# Substitutions in a minibinder against a Hyphomicrobiales metallophosphoesterase

The target is a metallophosphoesterase family protein from Hyphomicrobiales.

Target sequence: MRTPSIYFTSDHHFGHRAIIEMCARPFDDVDAMDRAMIQAWNSIVQPHDTVWHLGDFAHRCSVERTESIFKMLNGTKNLILGNHDRQATTRLPWAWRGDFKHLVLDDVQVNLSHYGMRVWPGLHRGSIMLYGHSHSTLPGARNTIDVGVDNTGFVPQTLAQLRSRMALLPRLAFDVGRPLGEHDDDDEMGLDSDEGVTP

Starting binder, 74 residues: MSKEILAEEEGKKKAMLIVKLSPEKAEKFAEKVRKLAKESEIKLFLTPDGEALVVVVVQNREDYEKVKKIFEEV

Predicted complex (target, then binder):
Amino acid sequence: MRTPSIYFTSDHHFGHRAIIEMCARPFDDVDAMDRAMIQAWNSIVQPHDTVWHLGDFAHRCSVERTESIFKMLNGTKNLILGNHDRQATTRLPWAWRGDFKHLVLDDVQVNLSHYGMRVWPGLHRGSIMLYGHSHSTLPGARNTIDVGVDNTGFVPQTLAQLRSRMALLPRLAFDVGRPLGEHDDDDEMGLDSDEGVTP
Amino acid sequence: MSKEILAEEEGKKKAMLIVKLSPEKAEKFAEKVRKLAKESEIKLFLTPDGEALVVVVVQNREDYEKVKKIFEEV
Repeated sequence: MRTPSIYFTSDHHFGHRAIIEMCARPFDDVDAMDRAMIQAWNSIVQPHDTVWHLGDFAHRCSVERTESIFKMLNGTKNLILGNHDRQATTRLPWAWRGDFKHLVLDDVQVNLSHYGMRVWPGLHRGSIMLYGHSHSTLPGARNTIDVGVDNTGFVPQTLAQLRSRMALLPRLAFDVGRPLGEHDDDDEMGLDSDEGVTP
Repeated sequence: MSKEILAEEEGKKKAMLIVKLSPEKAEKFAEKVRKLAKESEIKLFLTPDGEALVVVVVQNREDYEKVKKIFEEV
């Protein structure tokens, strides 16, 4: 039996027929889409694994269908609330539920939010920001990436997999607008501060 | 153990295939799919157990049949 794994995913939009066309998903109808996404999830996630779902689990989906799908999905499931997560989703027996979560995994700081952020806790110390919502339209960068199904081929991802993907992405200007008088990382490198006097 | 289809959804025009292979076979599979099913979209991921996943989305039945044949041959 392998060591339990932790997976990240989001934006399944179970039950949401319109999402198929909106996101060019490769399914003929909502039943085919939901079936395929359940198969993709369960093919990777085992019953003893943990999943962090970063929101928009279901949309325009009956309470009964939403509950049935949730029961079919393997793993201990945690929810970061998205903008379409209504009572049919939020009432499900998530192990944890909230708007934002900070994790430490393998000595790496990880921030979880449904929405992407320009700036996040620990950004200049290399912390990671995982997000959803954008359906692959907000490009990732060296320390931030969309974990939604439209960006992952419907397959939940481990932190190691996400880090490998982010390593291939450019450094974007997430550091613009550095607050006055505070980048401790520069001091840690032993370099002179660029805080010199400007006339 | 050797190779496995994890998920498969075939529609009238589009299809999705998710397969699990050794990393070496996954690289060969992906390379052949890119060459022979040129309108396909393909993503490759390493898995925690040391295997690899390949997700293939095809835009037509002809390419889907090519992808299935390539999978059987690797």

The site on the target comprises a loop (A24 to D28), a helical face (A32 to I44), and a stretch of loop and helix from N151 to R165. The binder meets it with four strands and adjoining loops. All structures and binding effects described here are computed predictions, not measurements.

## Trial 1: E8F

Modelled against the target, E8F loses affinity relative to the starting design. Binder E8, on strand 1, only grazes target Q39. The variant cannot be placed reliably, so contacts do not explain the loss. The starting design remains the current lead.

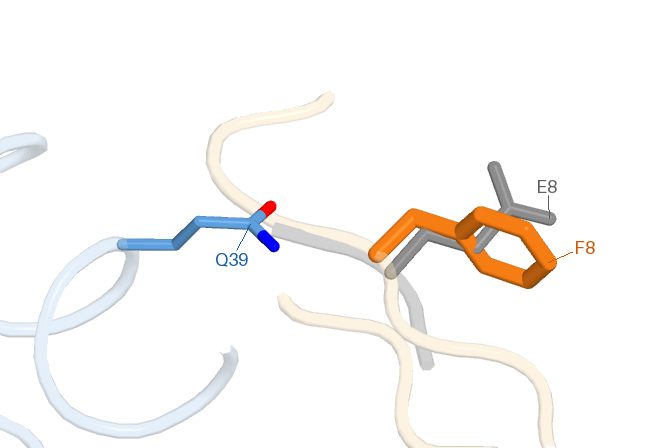
E8F beside target Q39, with the old side chain gray, the new one orange and target residues blue. Only one of the repeated predictions is pictured each time, with dashes for its possible hydrogen bonds; the text follows the consensus of the predictions, so the two can differ.

## Trial 2: V57I

For V57I, the predicted consequence is a large gain in binding. Both residues rest against target P26 from strand 4, and isoleucine's extra carbon plausibly fits the proline ring more closely. Elsewhere, binder E8 gains a backbone hydrogen bond to target Q39, while binder K12 and M16 gain packing against target D28 and A36, respectively. This variant becomes the current lead.

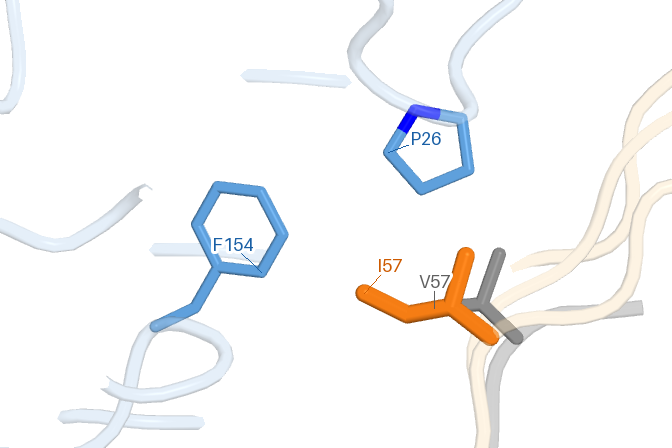
V57I with target P26 and F154.

## Trial 3: A7E+K43N

In silico, the affinity of A7E+K43N falls far below that of the current lead. On strand 1, binder E7 reaches target A36 as well as Q39. On strand 3, binder N43 removes a positive charge near target R165 but only brushes target T152, against which lysine packed. The binder shifts and loses backbone hydrogen bonds to target Q39 and D28. Neither substitution can be blamed alone.

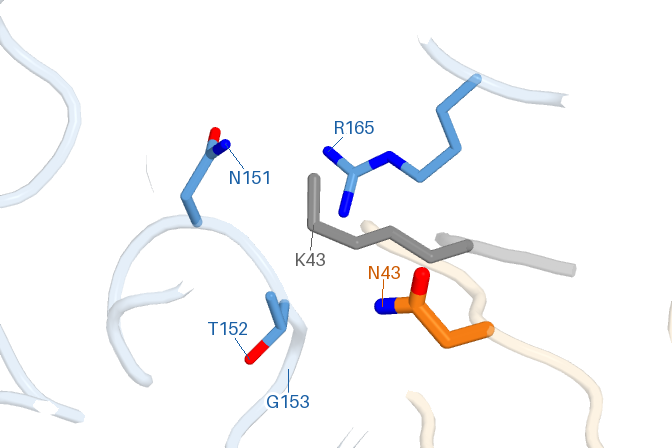
K43N with target N151, T152, G153 and R165.

## Trial 4: F45W

F45W makes predicted binding much weaker. Binder F45, on strand 3, lies across target T152, V155, Q157, Q161 and R165. Tryptophan keeps all but the V155 contact, and the backbone hydrogen bond from binder E8 to target Q39 disappears. The larger ring may seat poorly on this patch.

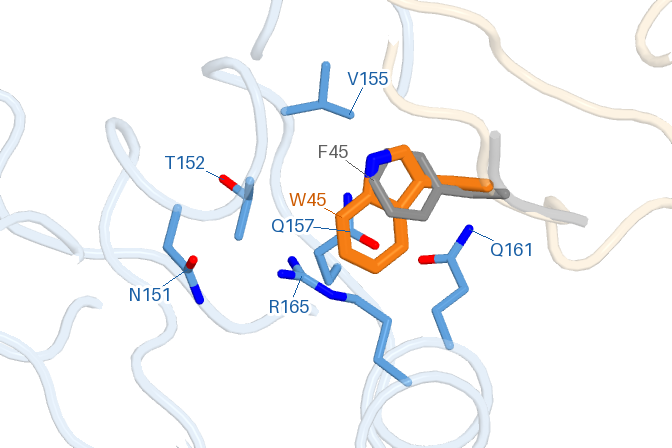
F45W among target T152, V155, Q157, Q161 and R165.

## Trial 5: M16I+K43R

Variant M16I+K43R shows a computed loss in affinity. On strand 2, binder I16 keeps methionine's contacts with target F27 and F154 but trades target A36 for P26. Binder R43 adds a hydrogen bond to the backbone of target N151, yet still holds a positive charge near target R165. Contacts lost elsewhere, with target Q39, A36 and D28, may outweigh the new bond.

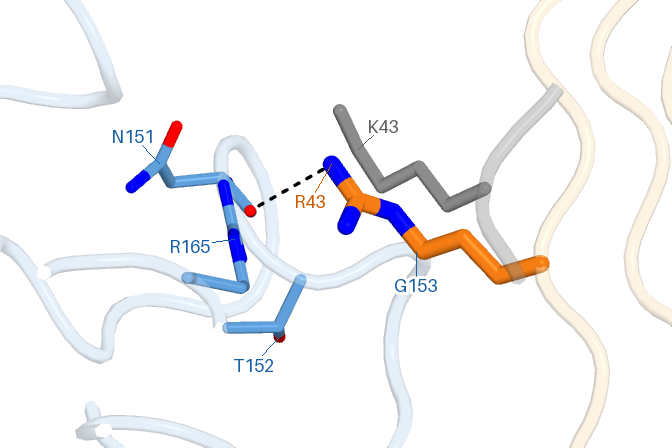
K43R with target N151, T152, G153 and R165.

## Trial 6: K14H

The expected effect of K14H on complex formation is a large loss. Both residues touch target P26 from a binder loop, but binder K12, M16 and F45 lose packing against target D28, F27 and V155, respectively. Histidine is shorter and mostly uncharged, so reach or charge may matter here.

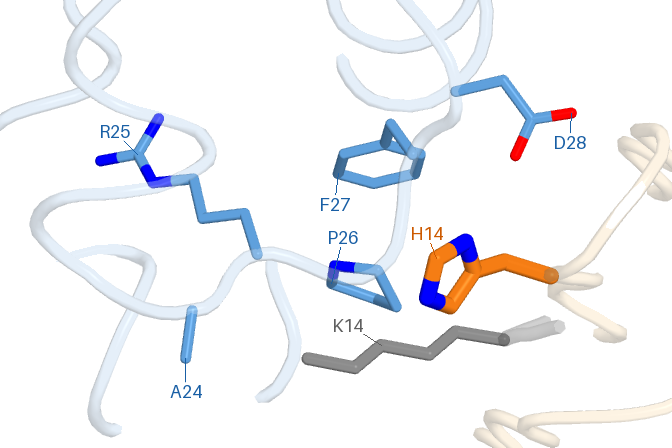
K14H beside the target loop from A24 to D28.

## Trial 7: E9Y+K14L

In silico, affinity declines steeply with E9Y+K14L. On strand 1, binder Y9 gives up glutamate's salt bridge to target R35 and its contact with target A36, and hydrogen bonds to target D28 instead. Binder L14 still meets target P26, while strand 2 loses packing against the target helix. The effects of the two substitutions are not separated.

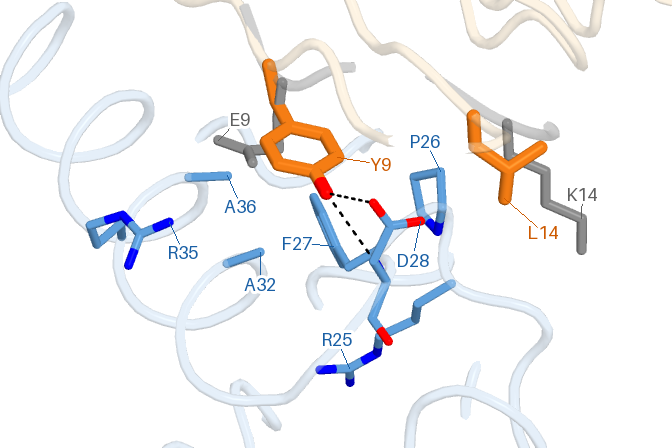
E9Y+K14L with target P26, F27, D28, A32, R35 and A36.

## Trial 8: K14R+T47E

K14R+T47E makes predicted binding stronger. Binder R14 retains the contact with target P26 and adds hydrogen bonds to the backbone of target A24 and R25, a task suited to arginine's several donors. On strand 3, binder E47 hydrogen bonds to target Q161, which threonine scarcely reached. Binder I57 also gains contact with target F154. Either substitution could contribute, and both enter the current lead.

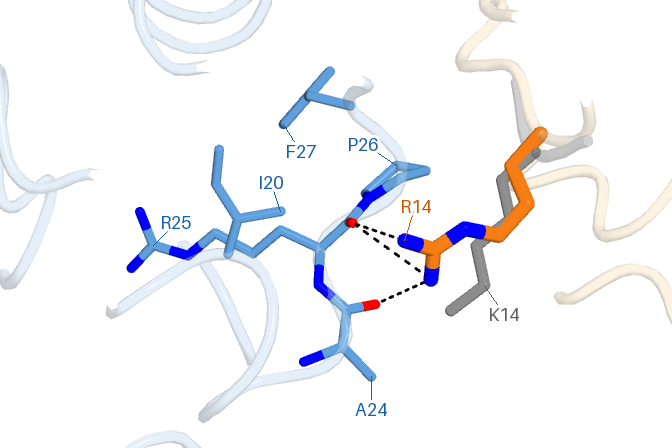
K14R with target A24, R25, P26 and F27.

## Trial 9: A7V

Modelled against the target, A7V shows a large loss in affinity. Binder A7 sits against target Q39, whereas the variant has no dependable pose. A branched side chain may crowd the target helix, although no contacts are available to confirm this.

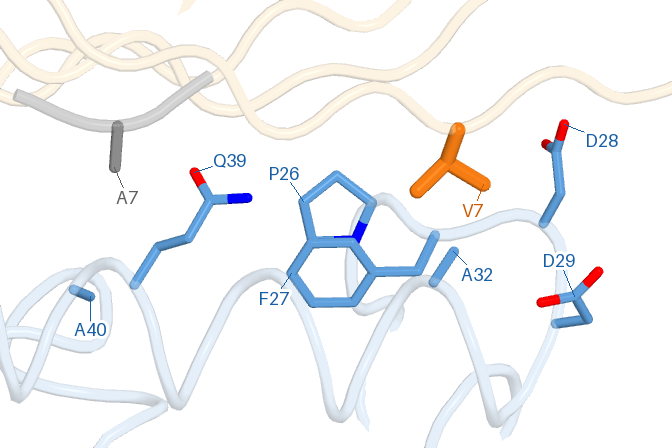
A7V, laid onto the earlier design's pose, with target A32, Q39 and A40.

## Trial 10: E9A

For E9A, the prediction is about no difference in binding. Alanine keeps the contact with target F27 but loses target A32, A36 and the R35 salt bridge. Among other rearrangements, binder L6 gains a backbone hydrogen bond to target Q39, which may compensate. The salt bridge appears dispensable, but the current lead keeps E9.

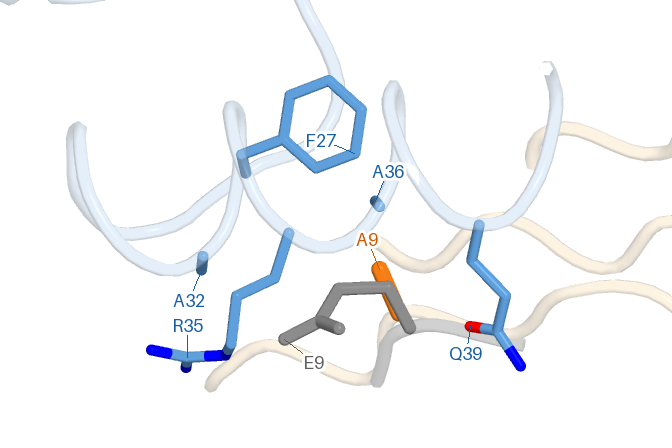
E9A with target F27, A32, R35 and A36.

## Trial 11: R14K

In silico, R14K drops far below the current lead in affinity. Lysine still touches target P26 but lacks the hydrogen bonds to the backbone of target A24 and R25. Because binder E47 stays in place, this reversal isolates arginine's contribution, which probably comes from those bonds.

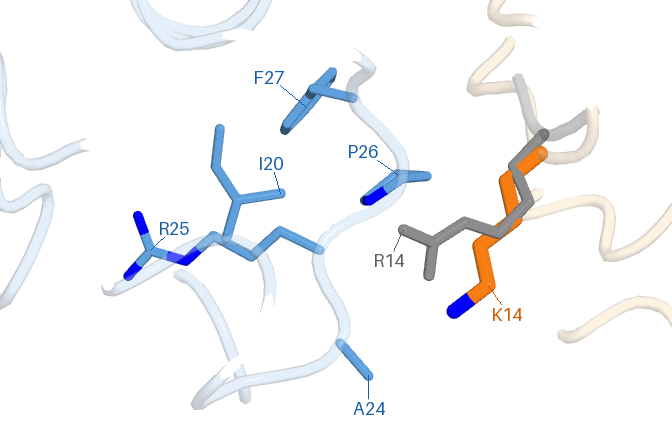
R14K with target A24, R25, P26 and F27.

## Trial 12: L6A+A7L

L6A+A7L makes modelled binding much weaker. Binder L6 and A7 hold strand 1 against target S43 and Q39, but the variant's placement is too uncertain to assign contacts. Crowding at binder position 7 would fit the results with glutamate and valine, though shortening L6 may also contribute.

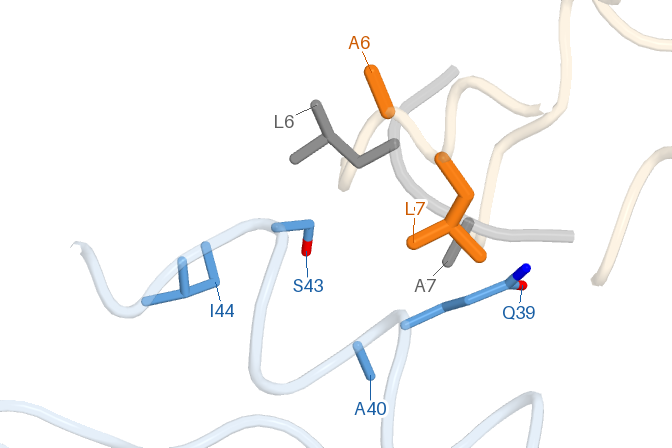
L6A+A7L with target Q39, A40, S43 and I44.

## Trial 13: L6I+L53F

Variant L6I+L53F shows a large computed loss in affinity. Binder I6 moves its packing from target S43 to I44 and makes a backbone hydrogen bond to S43. On strand 4, binder F53 keeps leucine's contact with target I44 but loses target V155. Other contacts rearrange, with strand 2 losing target A36 and A40. The two new side chains may fit poorly around target I44, but neither is tested alone.

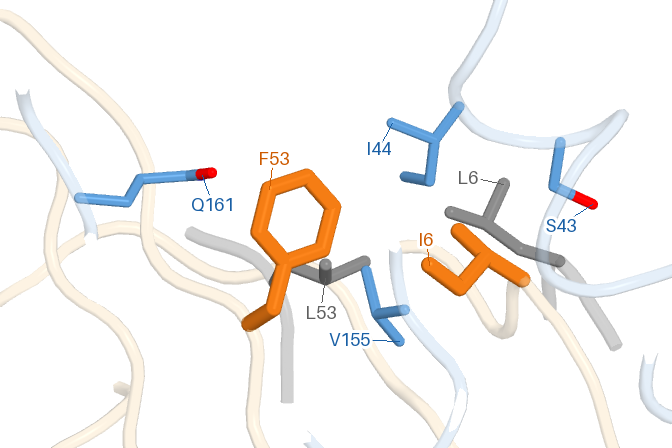
L6I+L53F with target S43, I44, V155 and Q161.

## Trial 14: M16L+V55S

The predicted consequence of M16L+V55S is a gain in binding. Binder L16 releases target A36 but stays against the rings of target F27 and F154. On strand 4, binder S55 gives up valine's contact with target V155, remains against target G153 and hydrogen bonds to its backbone. A small hydroxyl side chain plausibly suits the accessible backbone of glycine. Binder L6 also gains a backbone hydrogen bond to target S43. The credit cannot be divided, and both substitutions join the current lead.

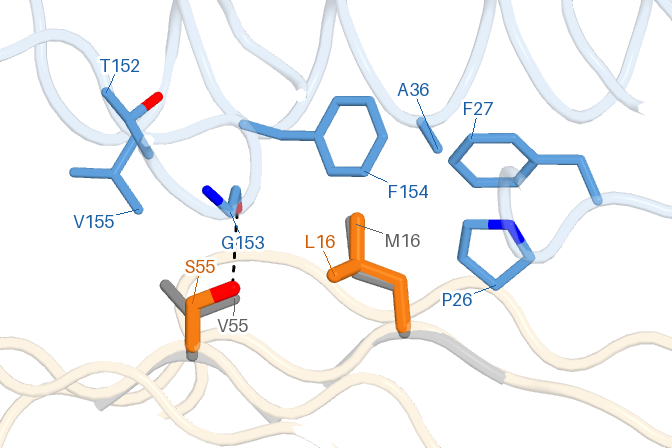
M16L+V55S with target F27, A36, G153, F154 and V155.

## Trial 15: E9A+L53V

In silico, the affinity of E9A+L53V is about on par with that of the current lead. Binder A9 again keeps only target F27, while binder V53 retains target I44 and adds V155. New packing may offset the hydrogen bonds lost to target S43, Q39 and R25. Neither substitution is carried forward.

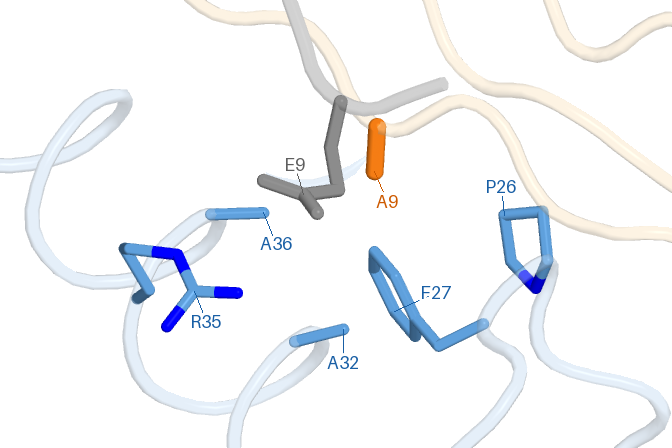
E9A with target P26, F27, A32, R35 and A36.

## The final design

The best design overall is K14R+M16L+T47E+V55S+V57I. It is predicted to bind far better than the starting design, and its interface is modelled with confidence.

Final sequence: MSKEILAEEEGKKRALLIVKLSPEKAEKFAEKVRKLAKESEIKLFLEPDGEALVSVIVQNREDYEKVKKIFEEV

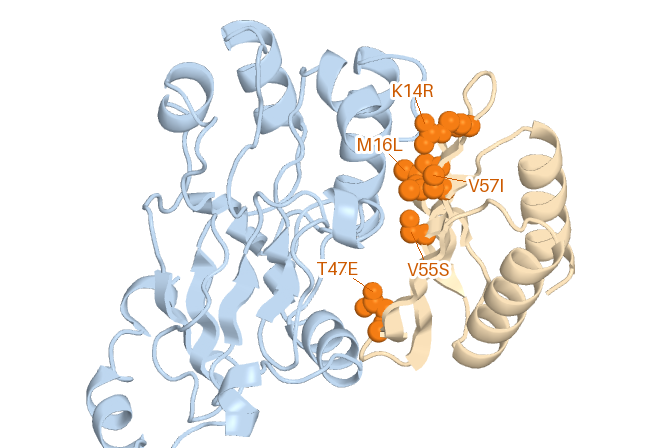
The final complex, with the target pale blue, the binder pale orange and side chains that differ from the start as orange spheres.

## What this target wants from a binder

Around target P26, the predictions favor isoleucine at binder position 57 to pack against the proline, and arginine at 14 to hydrogen bond to the loop's backbone. Single substitutions support both choices.

Along the target helix, they favor a closely seated strand 1, with alanine at binder position 7 and backbone hydrogen bonds from positions 6 and 8. Binder position 9 accepts glutamate or alanine.

Across target N151 to R165, they favor phenylalanine at binder position 45. Leucine at binder position 16 against the target's aromatic rings, serine at 55 for target G153 and glutamate at 47 for target Q161 have support only from paired substitutions.

The predictions argue against phenylalanine at binder position 8, valine at 7, histidine or lysine at 14, and tryptophan at 45. Paired trials also caution, less directly, against other large residues at 7, tyrosine at 9, leucine at 14, asparagine or arginine at 43, and phenylalanine at 53.